# Design review of a minibinder against a Vanrija MRPL25 domain-containing protein

Target sequence, possibly a single domain of the full protein: MPRLPSHLPKLLAVLPNNGASTLIRPAQWPKNSFYKVTKANLKFRQAEIGADVTVGAKAWGQVFWKGKLVQPRGRDGRPDPRIRGGLKYVWSEVDPKTLDEATTKAVADADTYLVQKTQERADALAAKRAAKKERVAAVTAARKAAEAEAAQY

Starting sequence of the 79-residue minibinder: MSEDERVDAELDAASDEMIDAALALKKKNGGKSLSRSIEDRIEGHMEFMMDNLQFGNSLEARKARIAEIRELIAELRAQ

In silico complex, binder last:
Amino acid sequence: MPRLPSHLPKLLAVLPNNGASTLIRPAQWPKNSFYKVTKANLKFRQAEIGADVTVGAKAWGQVFWKGKLVQPRGRDGRPDPRIRGGLKYVWSEVDPKTLDEATTKAVADADTYLVQKTQERADALAAKRAAKKERVAAVTAARKAAEAEAAQY
Amino acid sequence: MSEDERVDAELDAASDEMIDAALALKKKNGGKSLSRSIEDRIEGHMEFMMDNLQFGNSLEARKARIAEIRELIAELRAQ
């Protein structure tokens, strides 16, 4: 049974694994344009009889626009950016059978791309941490040298 | 065709061209990610497109965005 359009937290809550690996789109997007959800964290509170209240949702996904994998990184450097507008837009699930052949191929290749970009991010973060350690060590050494110099007299 | 319709068509075309230019540059660089600054600008333009499709924006805001997208396209092609 197809799911009715809804805000993002409600849609993901009724999908397997919080919507991971599903295709979702805002209602107004063009054909073959959607997110492939890669991760979602839901917070959920039952408020009253007959009402579902999702307190919050964070979701990430790979962006496809008119059949092309577009992967702008989020500000945290993730290769699968945060899905924005979860409460702002109306979202629906995309049936993979409605995709054209090029889009179907792009979706099928997305896992390999995600693995590559995730490794690139991990390497960049490791380099950043190593540089920070070197900077802290240099500052500490400079302070100790200054203290030793001042103590000479 | 109204000016409003022409501007929306140009915004759509500019966005398509931006995505194509970004993918072409990634291919030229062996599939590596573009700089963070460029990726952030692409994300911002995509967010504008999502907002515009659902809520609309003034004609002036859409024209300004087209100019920004065209500037990014020129930068992508210059590399």

The site on the MRPL25 domain-containing protein consisted mostly of loops, where nonpolar side chains lay among lysines and arginines. In the binder's first helix, D12, D16 and D20 formed salt bridges with target K66 and K68, while I19 rested on target W65 and V70. The following loop made a backbone hydrogen bond to target R73, and the second helix ran across target P72, W65, W29, K88 and Y89.

All structures were computed, and whether binding rose or fell was a prediction that no experiment checked. Each design was made by mutating the baseline, meaning the best binder up to that point, and was compared with it.

Design 1. The mutations were E to I at position 39 and F to L at position 55, both in the second helix. E39 had rested against target P72, and F55 against target K88 and Y89. The predicted effect was strongly negative. The complex could not be modelled reliably, so there were no contacts to explain the loss or assign it to either mutation.

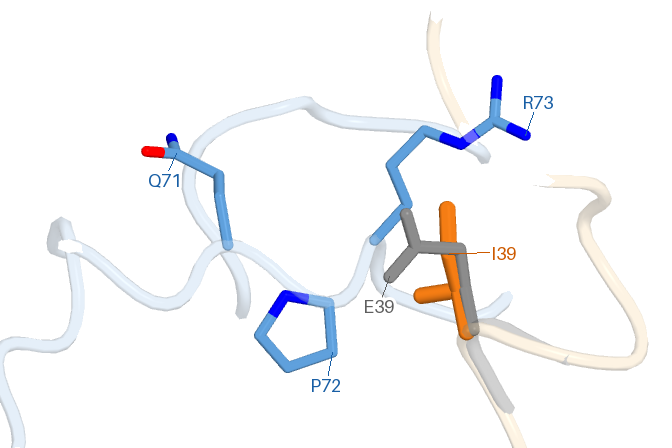
E to I at position 39, overlaid on the earlier pose, with the old side chain in gray, the new one in orange and target Q71, P72 and R73 in blue. Only one of the repeated predictions is pictured each time, with dashes for its possible hydrogen bonds; the discussion ignores those that don't recur across predictions.

Design 2. R to L at position 36 was combined with E to L at position 39. Near the start of the second helix, R36 had grazed target R73 and R75, while E39 lay on target P72. The pair was predicted to impair binding severely, and no dependable placement of the binder emerged. Two leucines may have suited this charged loop poorly, though their effects could not be separated.

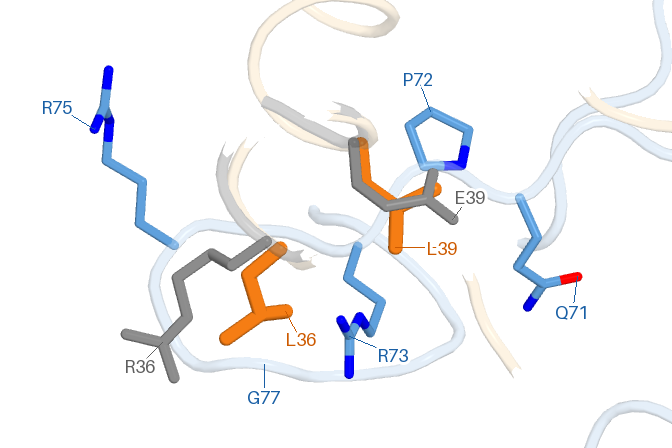
R to L at position 36 and E to L at position 39, overlaid on the earlier pose beside target Q71, P72, R73 and R75.

Design 3. D to Q at position 16 and E to N at position 39 replaced an acid in each of the first two helices with a neutral amide. D16 had formed a salt bridge with target K66, and E39 had touched target P72. A large predicted loss followed, leaving the starting binder as the baseline. The binding geometry was again uncertain, but giving up two negative charges opposite a basic surface was a plausible cause.

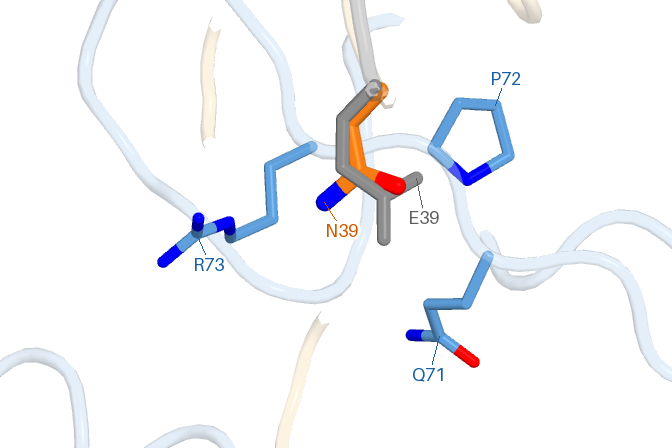
E to N at position 39, overlaid on the earlier pose beside target Q71, P72 and R73.

Design 4. A to M at position 22 lengthened a first-helix side chain that had made no consistent contact with the target. The predicted effect was positive, and this design became the baseline. M22 reached target V70, which binder I19 already touched, so the flexible nonpolar chain probably helped by extending an existing hydrophobic patch.

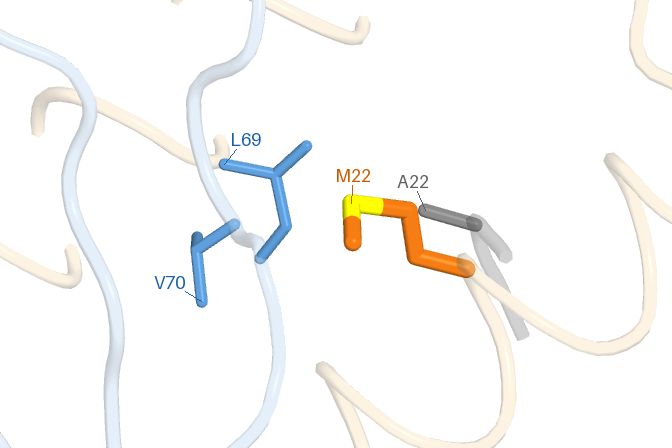
A to M at position 22, shown with target L69 and V70.

Design 5. The mutation was R to V at position 36. In the baseline, R36 lay against target R75, close to the positive charges of both that residue and target R73. The change was predicted to impair binding. Valine made no lasting target contact, and the salt bridge that the baseline had between binder E39 and target R73 disappeared. Binder M46 and M49 also lost touch with target V70 and W65, respectively. The long arginine's packing apparently outweighed any repulsion between like charges.

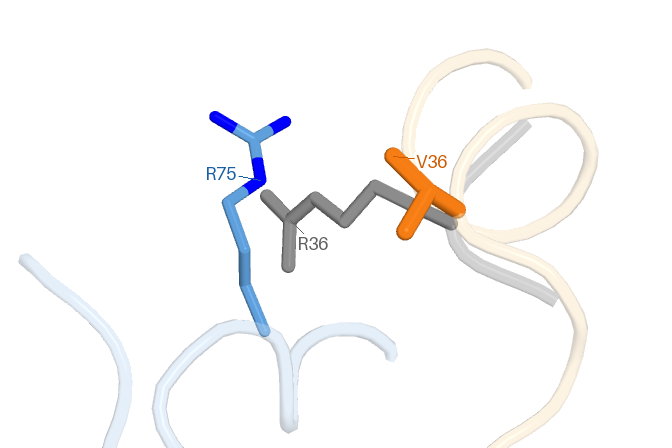
R to V at position 36 beside target R75, with the earlier binder overlaid on the new pose.

Design 6. M to W at position 46 put a bulky ring system in the middle of the second helix, where methionine had contacted target W65 and V70. The result was a predicted loss. Tryptophan kept both partners, but binder E39 lost its salt bridge to target R73, and binder L53 came away from target W65. The rigid side chain may have disturbed the seating of the helix on either side.

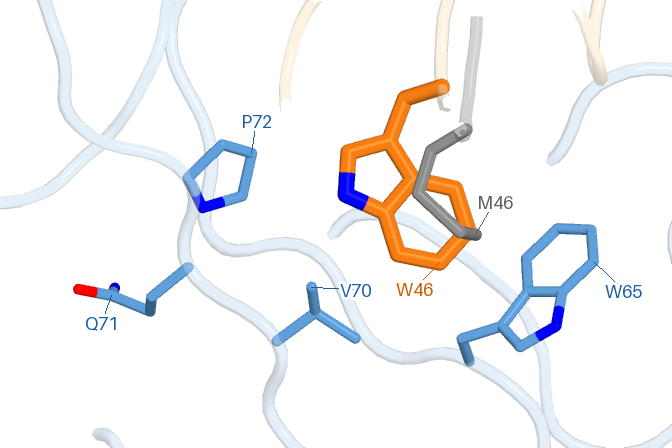
M to W at position 46, shown with target W65, V70, Q71 and P72.

Design 7. E to K at position 39 reversed the charge of a residue that had lain against target R73 and formed a salt bridge with it. The predicted effect was negative. Lysine only brushed target R73, G74 and R75, the binder shifted, and its M49 left target W65. Replacing an attraction with a repulsion beside this arginine-rich loop was the likely cause.

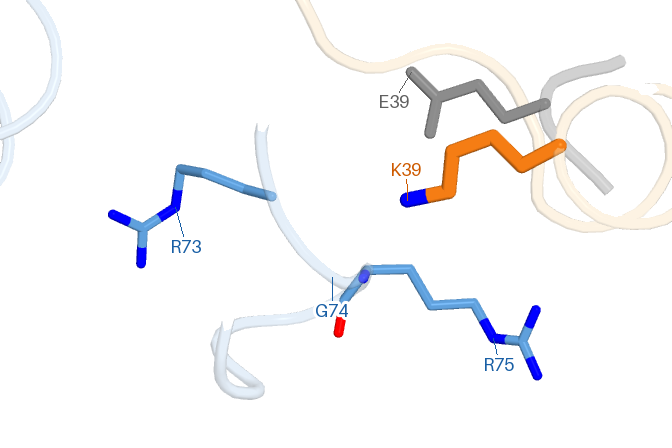
E to K at position 39, shown with target R73, G74 and R75.

Design 8. Q to N at position 54 shortened an amide side chain that had rested on target Y89, toward the end of the second helix. Predicted binding was essentially unchanged, and the mutation was not kept. Asparagine retained that contact, touched target Q28 and hydrogen-bonded to the backbone of target A27. The new polar interaction may only have repaid the cost of displacing water.

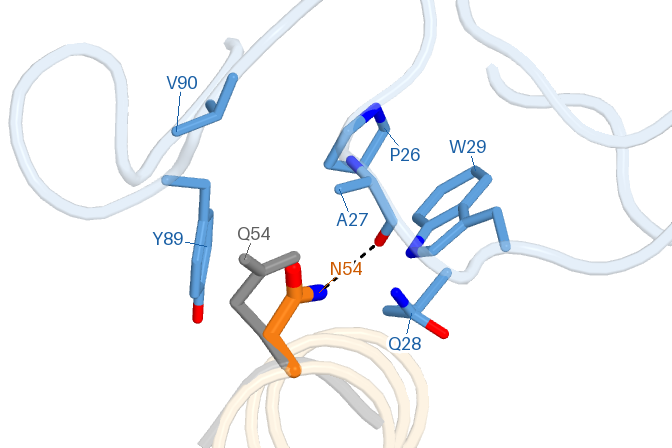
Q to N at position 54, shown with target A27, Q28, Y89 and their neighbours.

Design 9. E to F at position 43 placed an aromatic ring where the second helix had formed a salt bridge with target R75. The predicted effect was roughly neutral, so the baseline stood. Phenylalanine settled on target P72, while binder E47 gained contact with target R84 and binder M50 traded target Y89 for W65. However, binder D40 lost its salt bridge to target R75, and binder M46 left target V70. These changes plausibly cancelled out.

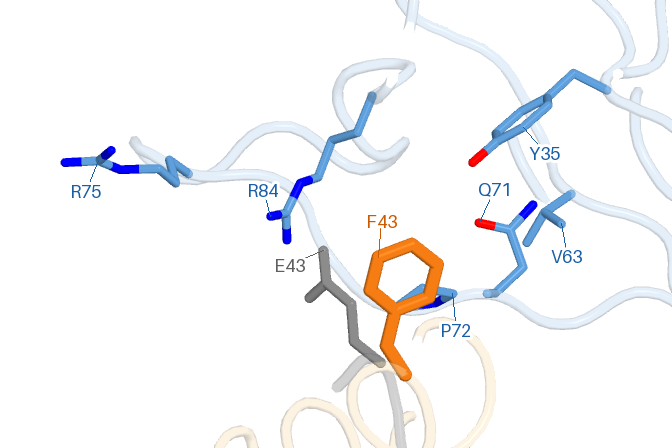
E to F at position 43, shown with target residues including P72, R75 and R84.

Design 10. S to Y at position 33, in the loop, came together with Q to Y at position 54. S33 had touched target R73, and Q54 target Y89. The pair gave a large predicted gain and joined M22 in a new baseline. Y33 lay against target R73 and K117, and the backbone of nearby binder G31 gained a hydrogen bond to target Y113. Y54 contacted target Q28, Y89 and V90 and hydrogen-bonded to the V90 backbone, while packing around target W29 and W65 rearranged. Tyrosine offers both a broad ring and a hydroxyl group, and the pair may have secured opposite ends of the interface. Neither was tested alone, so the credit could not be divided.

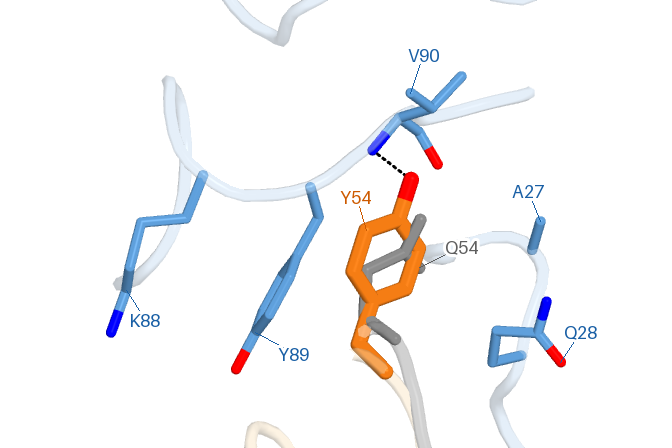
Q to Y at position 54, shown with target A27, Q28, K88, Y89 and V90.

Design 11. E to K at position 39 was applied to the tyrosine-bearing baseline, in which E39 touched target P72 and was paired with target R73. It was predicted to impair binding greatly. Lysine still lay against R73 but could not form the salt bridge. Hydrogen bonds from binder K26 to target Y113, and from binder G31 to target Y113 and K117, vanished too. This suggested that the charge pair also helped position the binder's loop.

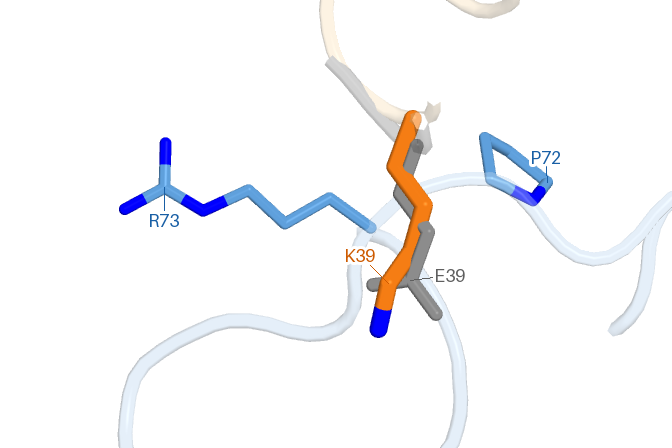
E to K at position 39, shown with target P72 and R73.

Design 12. The mutations were L to W at position 34, in the loop, and I to L at position 42, in the second helix. L34 had made a backbone hydrogen bond to target R73, and I42 had only skimmed target V70. The predicted loss was large. W34 lay on target P72 without that hydrogen bond, and L42 had no stable target partner. Binder K26 and G31 also lost their bonds to target Y113. The tryptophan may have distorted the loop, although altered packing at position 42 could have contributed.

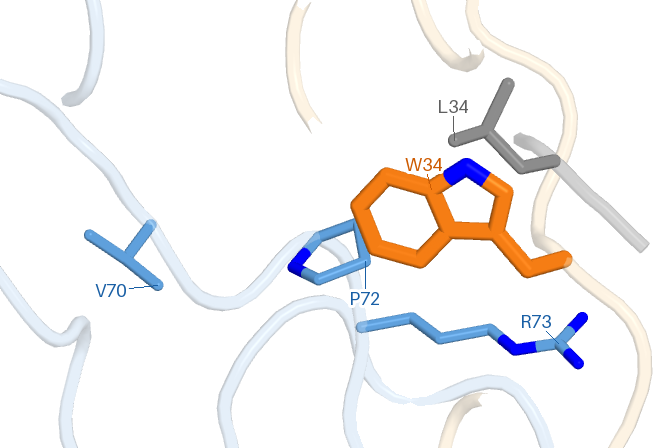
L to W at position 34, shown with target V70, P72 and R73.

Design 13. D to E at position 20 was paired with F to M at position 55. D20 had formed a salt bridge from the first helix to target K68, and F55 had leaned on target K88 and Y89. Predicted binding stayed about level, and neither mutation was carried forward. Glutamate preserved the salt bridge, whereas methionine made only a glancing contact with K88. Binder Y54 moved its hydrogen bond from the backbone of target V90 to that of K88, perhaps compensating for the missing ring.

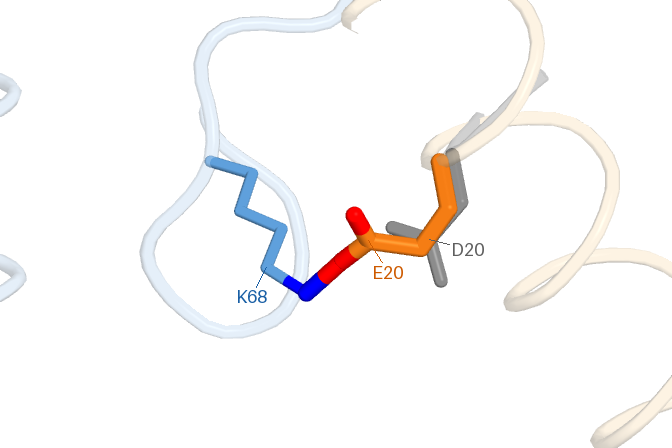
D to E at position 20, shown with target K68.

Design 14. E to A at position 43 trimmed a side chain that, in this baseline, touched target P72 and formed a salt bridge with target R84. No clear change in binding was predicted, and the baseline was retained. Alanine contacted target Q71, and binder E47, one helical turn away, took up a salt bridge with R84. That neighbouring acid probably helped make E43 dispensable.

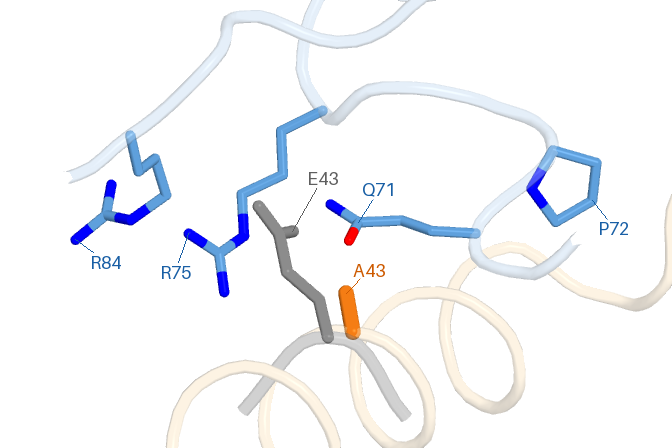
E to A at position 43, shown with target Q71, P72, R75 and R84.

Design 15. L to F at position 53 enlarged a second-helix residue that had sat against target P30 and W65. The mutation was predicted to improve binding and entered the baseline. Phenylalanine kept both contacts and added target W29. Nearby, binder M50 gained a backbone hydrogen bond to W29 and reached target Y35 and V63. The flat ring likely fitted the proline and two tryptophans better than leucine had, helping this stretch of helix settle in.

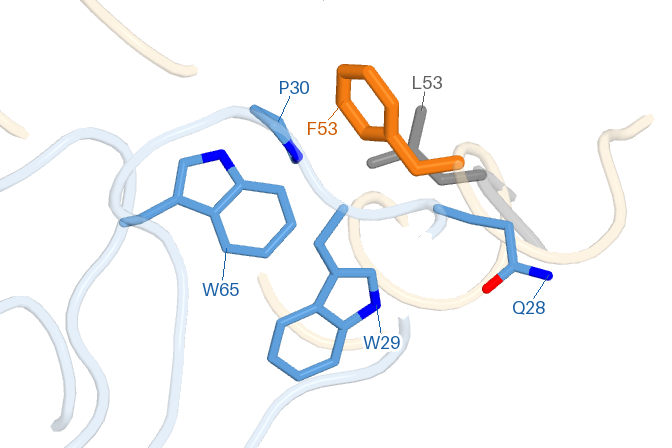
L to F at position 53, shown with target Q28, W29, P30 and W65.

Design 16. M to V at position 22 shortened the first-helix side chain that had contacted target V70. The predicted effect was about neutral, and methionine stayed. Valine made no regular target contact, and binder D16 lost its packing against target K66. The contacts did not explain this tolerance, which suggested that reaching V70 was not essential in this baseline, despite the predicted gain in design 4.

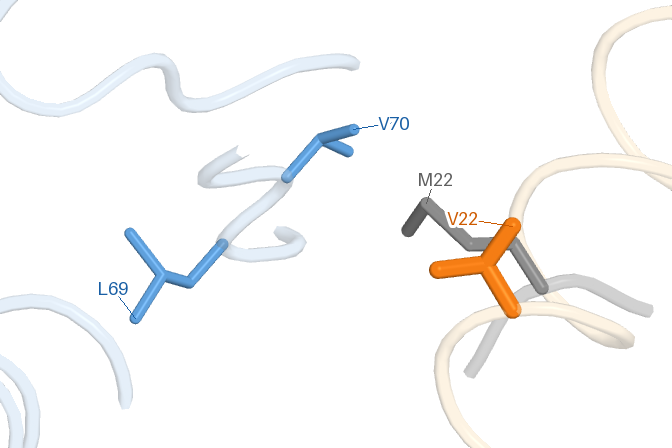
M to V at position 22, shown with target L69 and V70.

Design 17. D to N at position 20 removed the charge from the first-helix partner of target K68. Binding was predicted to remain much the same, so the baseline kept aspartate. Asparagine replaced the salt bridge with a hydrogen bond to K68, and binder R36 gained one to the backbone of target R73. A polar partner for this lysine seemed sufficient, with or without a charge.

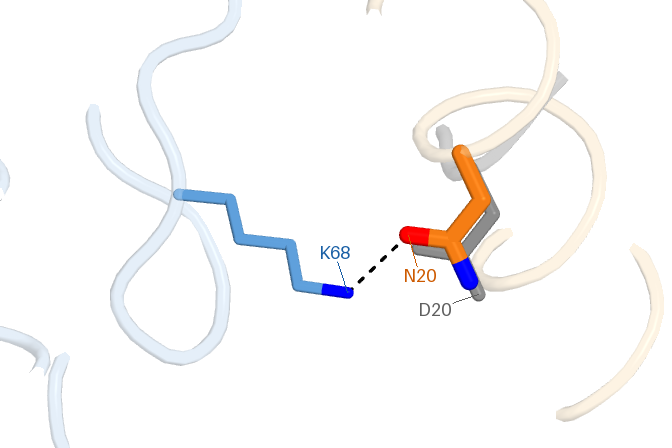
D to N at position 20, shown with target K68.

Design 18. S to I at position 15 introduced a branched nonpolar side chain into the first helix, where serine had had no persistent target contact. The predicted effect was negative. Isoleucine scarcely reached target W65, while binder M50 lost its hydrogen bond to target W29 and its contacts with target Y35 and V63. The added bulk may have disturbed the fit around M50 while offering little in return.

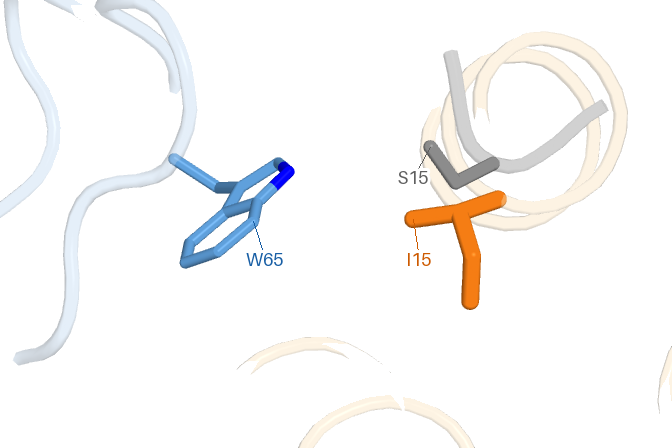
S to I at position 15, shown with target W65.

Design 15 was the best overall, with a confidently modelled interface and a large predicted gain over the start. It carried A to M at position 22, S to Y at position 33, L to F at position 53 and Q to Y at position 54.

Final sequence: MSEDERVDAELDAASDEMIDAMLALKKKNGGKYLSRSIEDRIEGHMEFMMDNFYFGNSLEARKARIAEIRELIAELRAQ

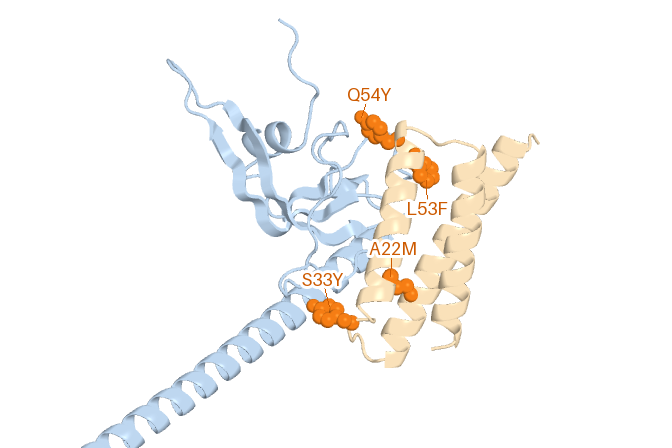
The whole final complex, with the target in pale blue, the binder in pale orange and the side chains that differ from the start as orange spheres.

The predictions favored a binder with a nonpolar center, in which I19 and M46 covered target W65 and V70, and M50 and an aromatic F53 met target W29 and W65. At binder position 22, methionine was preferred to alanine, though valine later served about as well. They also favored the pair of tyrosines at positions 33 and 54, one facing target R73 and K117 and the other target Q28, Y89 and V90.

Around that center, the predictions favored acids opposite the target's basic loops, most clearly binder E39 against target R73. Every design that replaced E39 gave a predicted loss, although only lysine was tested alone. Binder D12 and D16 paired with target K66, and binder D40 with target R75, but none was tested individually. Position 20 accepted an acid or an amide, and position 43 tolerated both small and aromatic side chains. The changes to avoid in the binder, by these predictions, were a positive charge at position 39, shortening R36 to valine, tryptophan at 46, isoleucine at 15, and the combination of tryptophan at 34 with leucine at 42.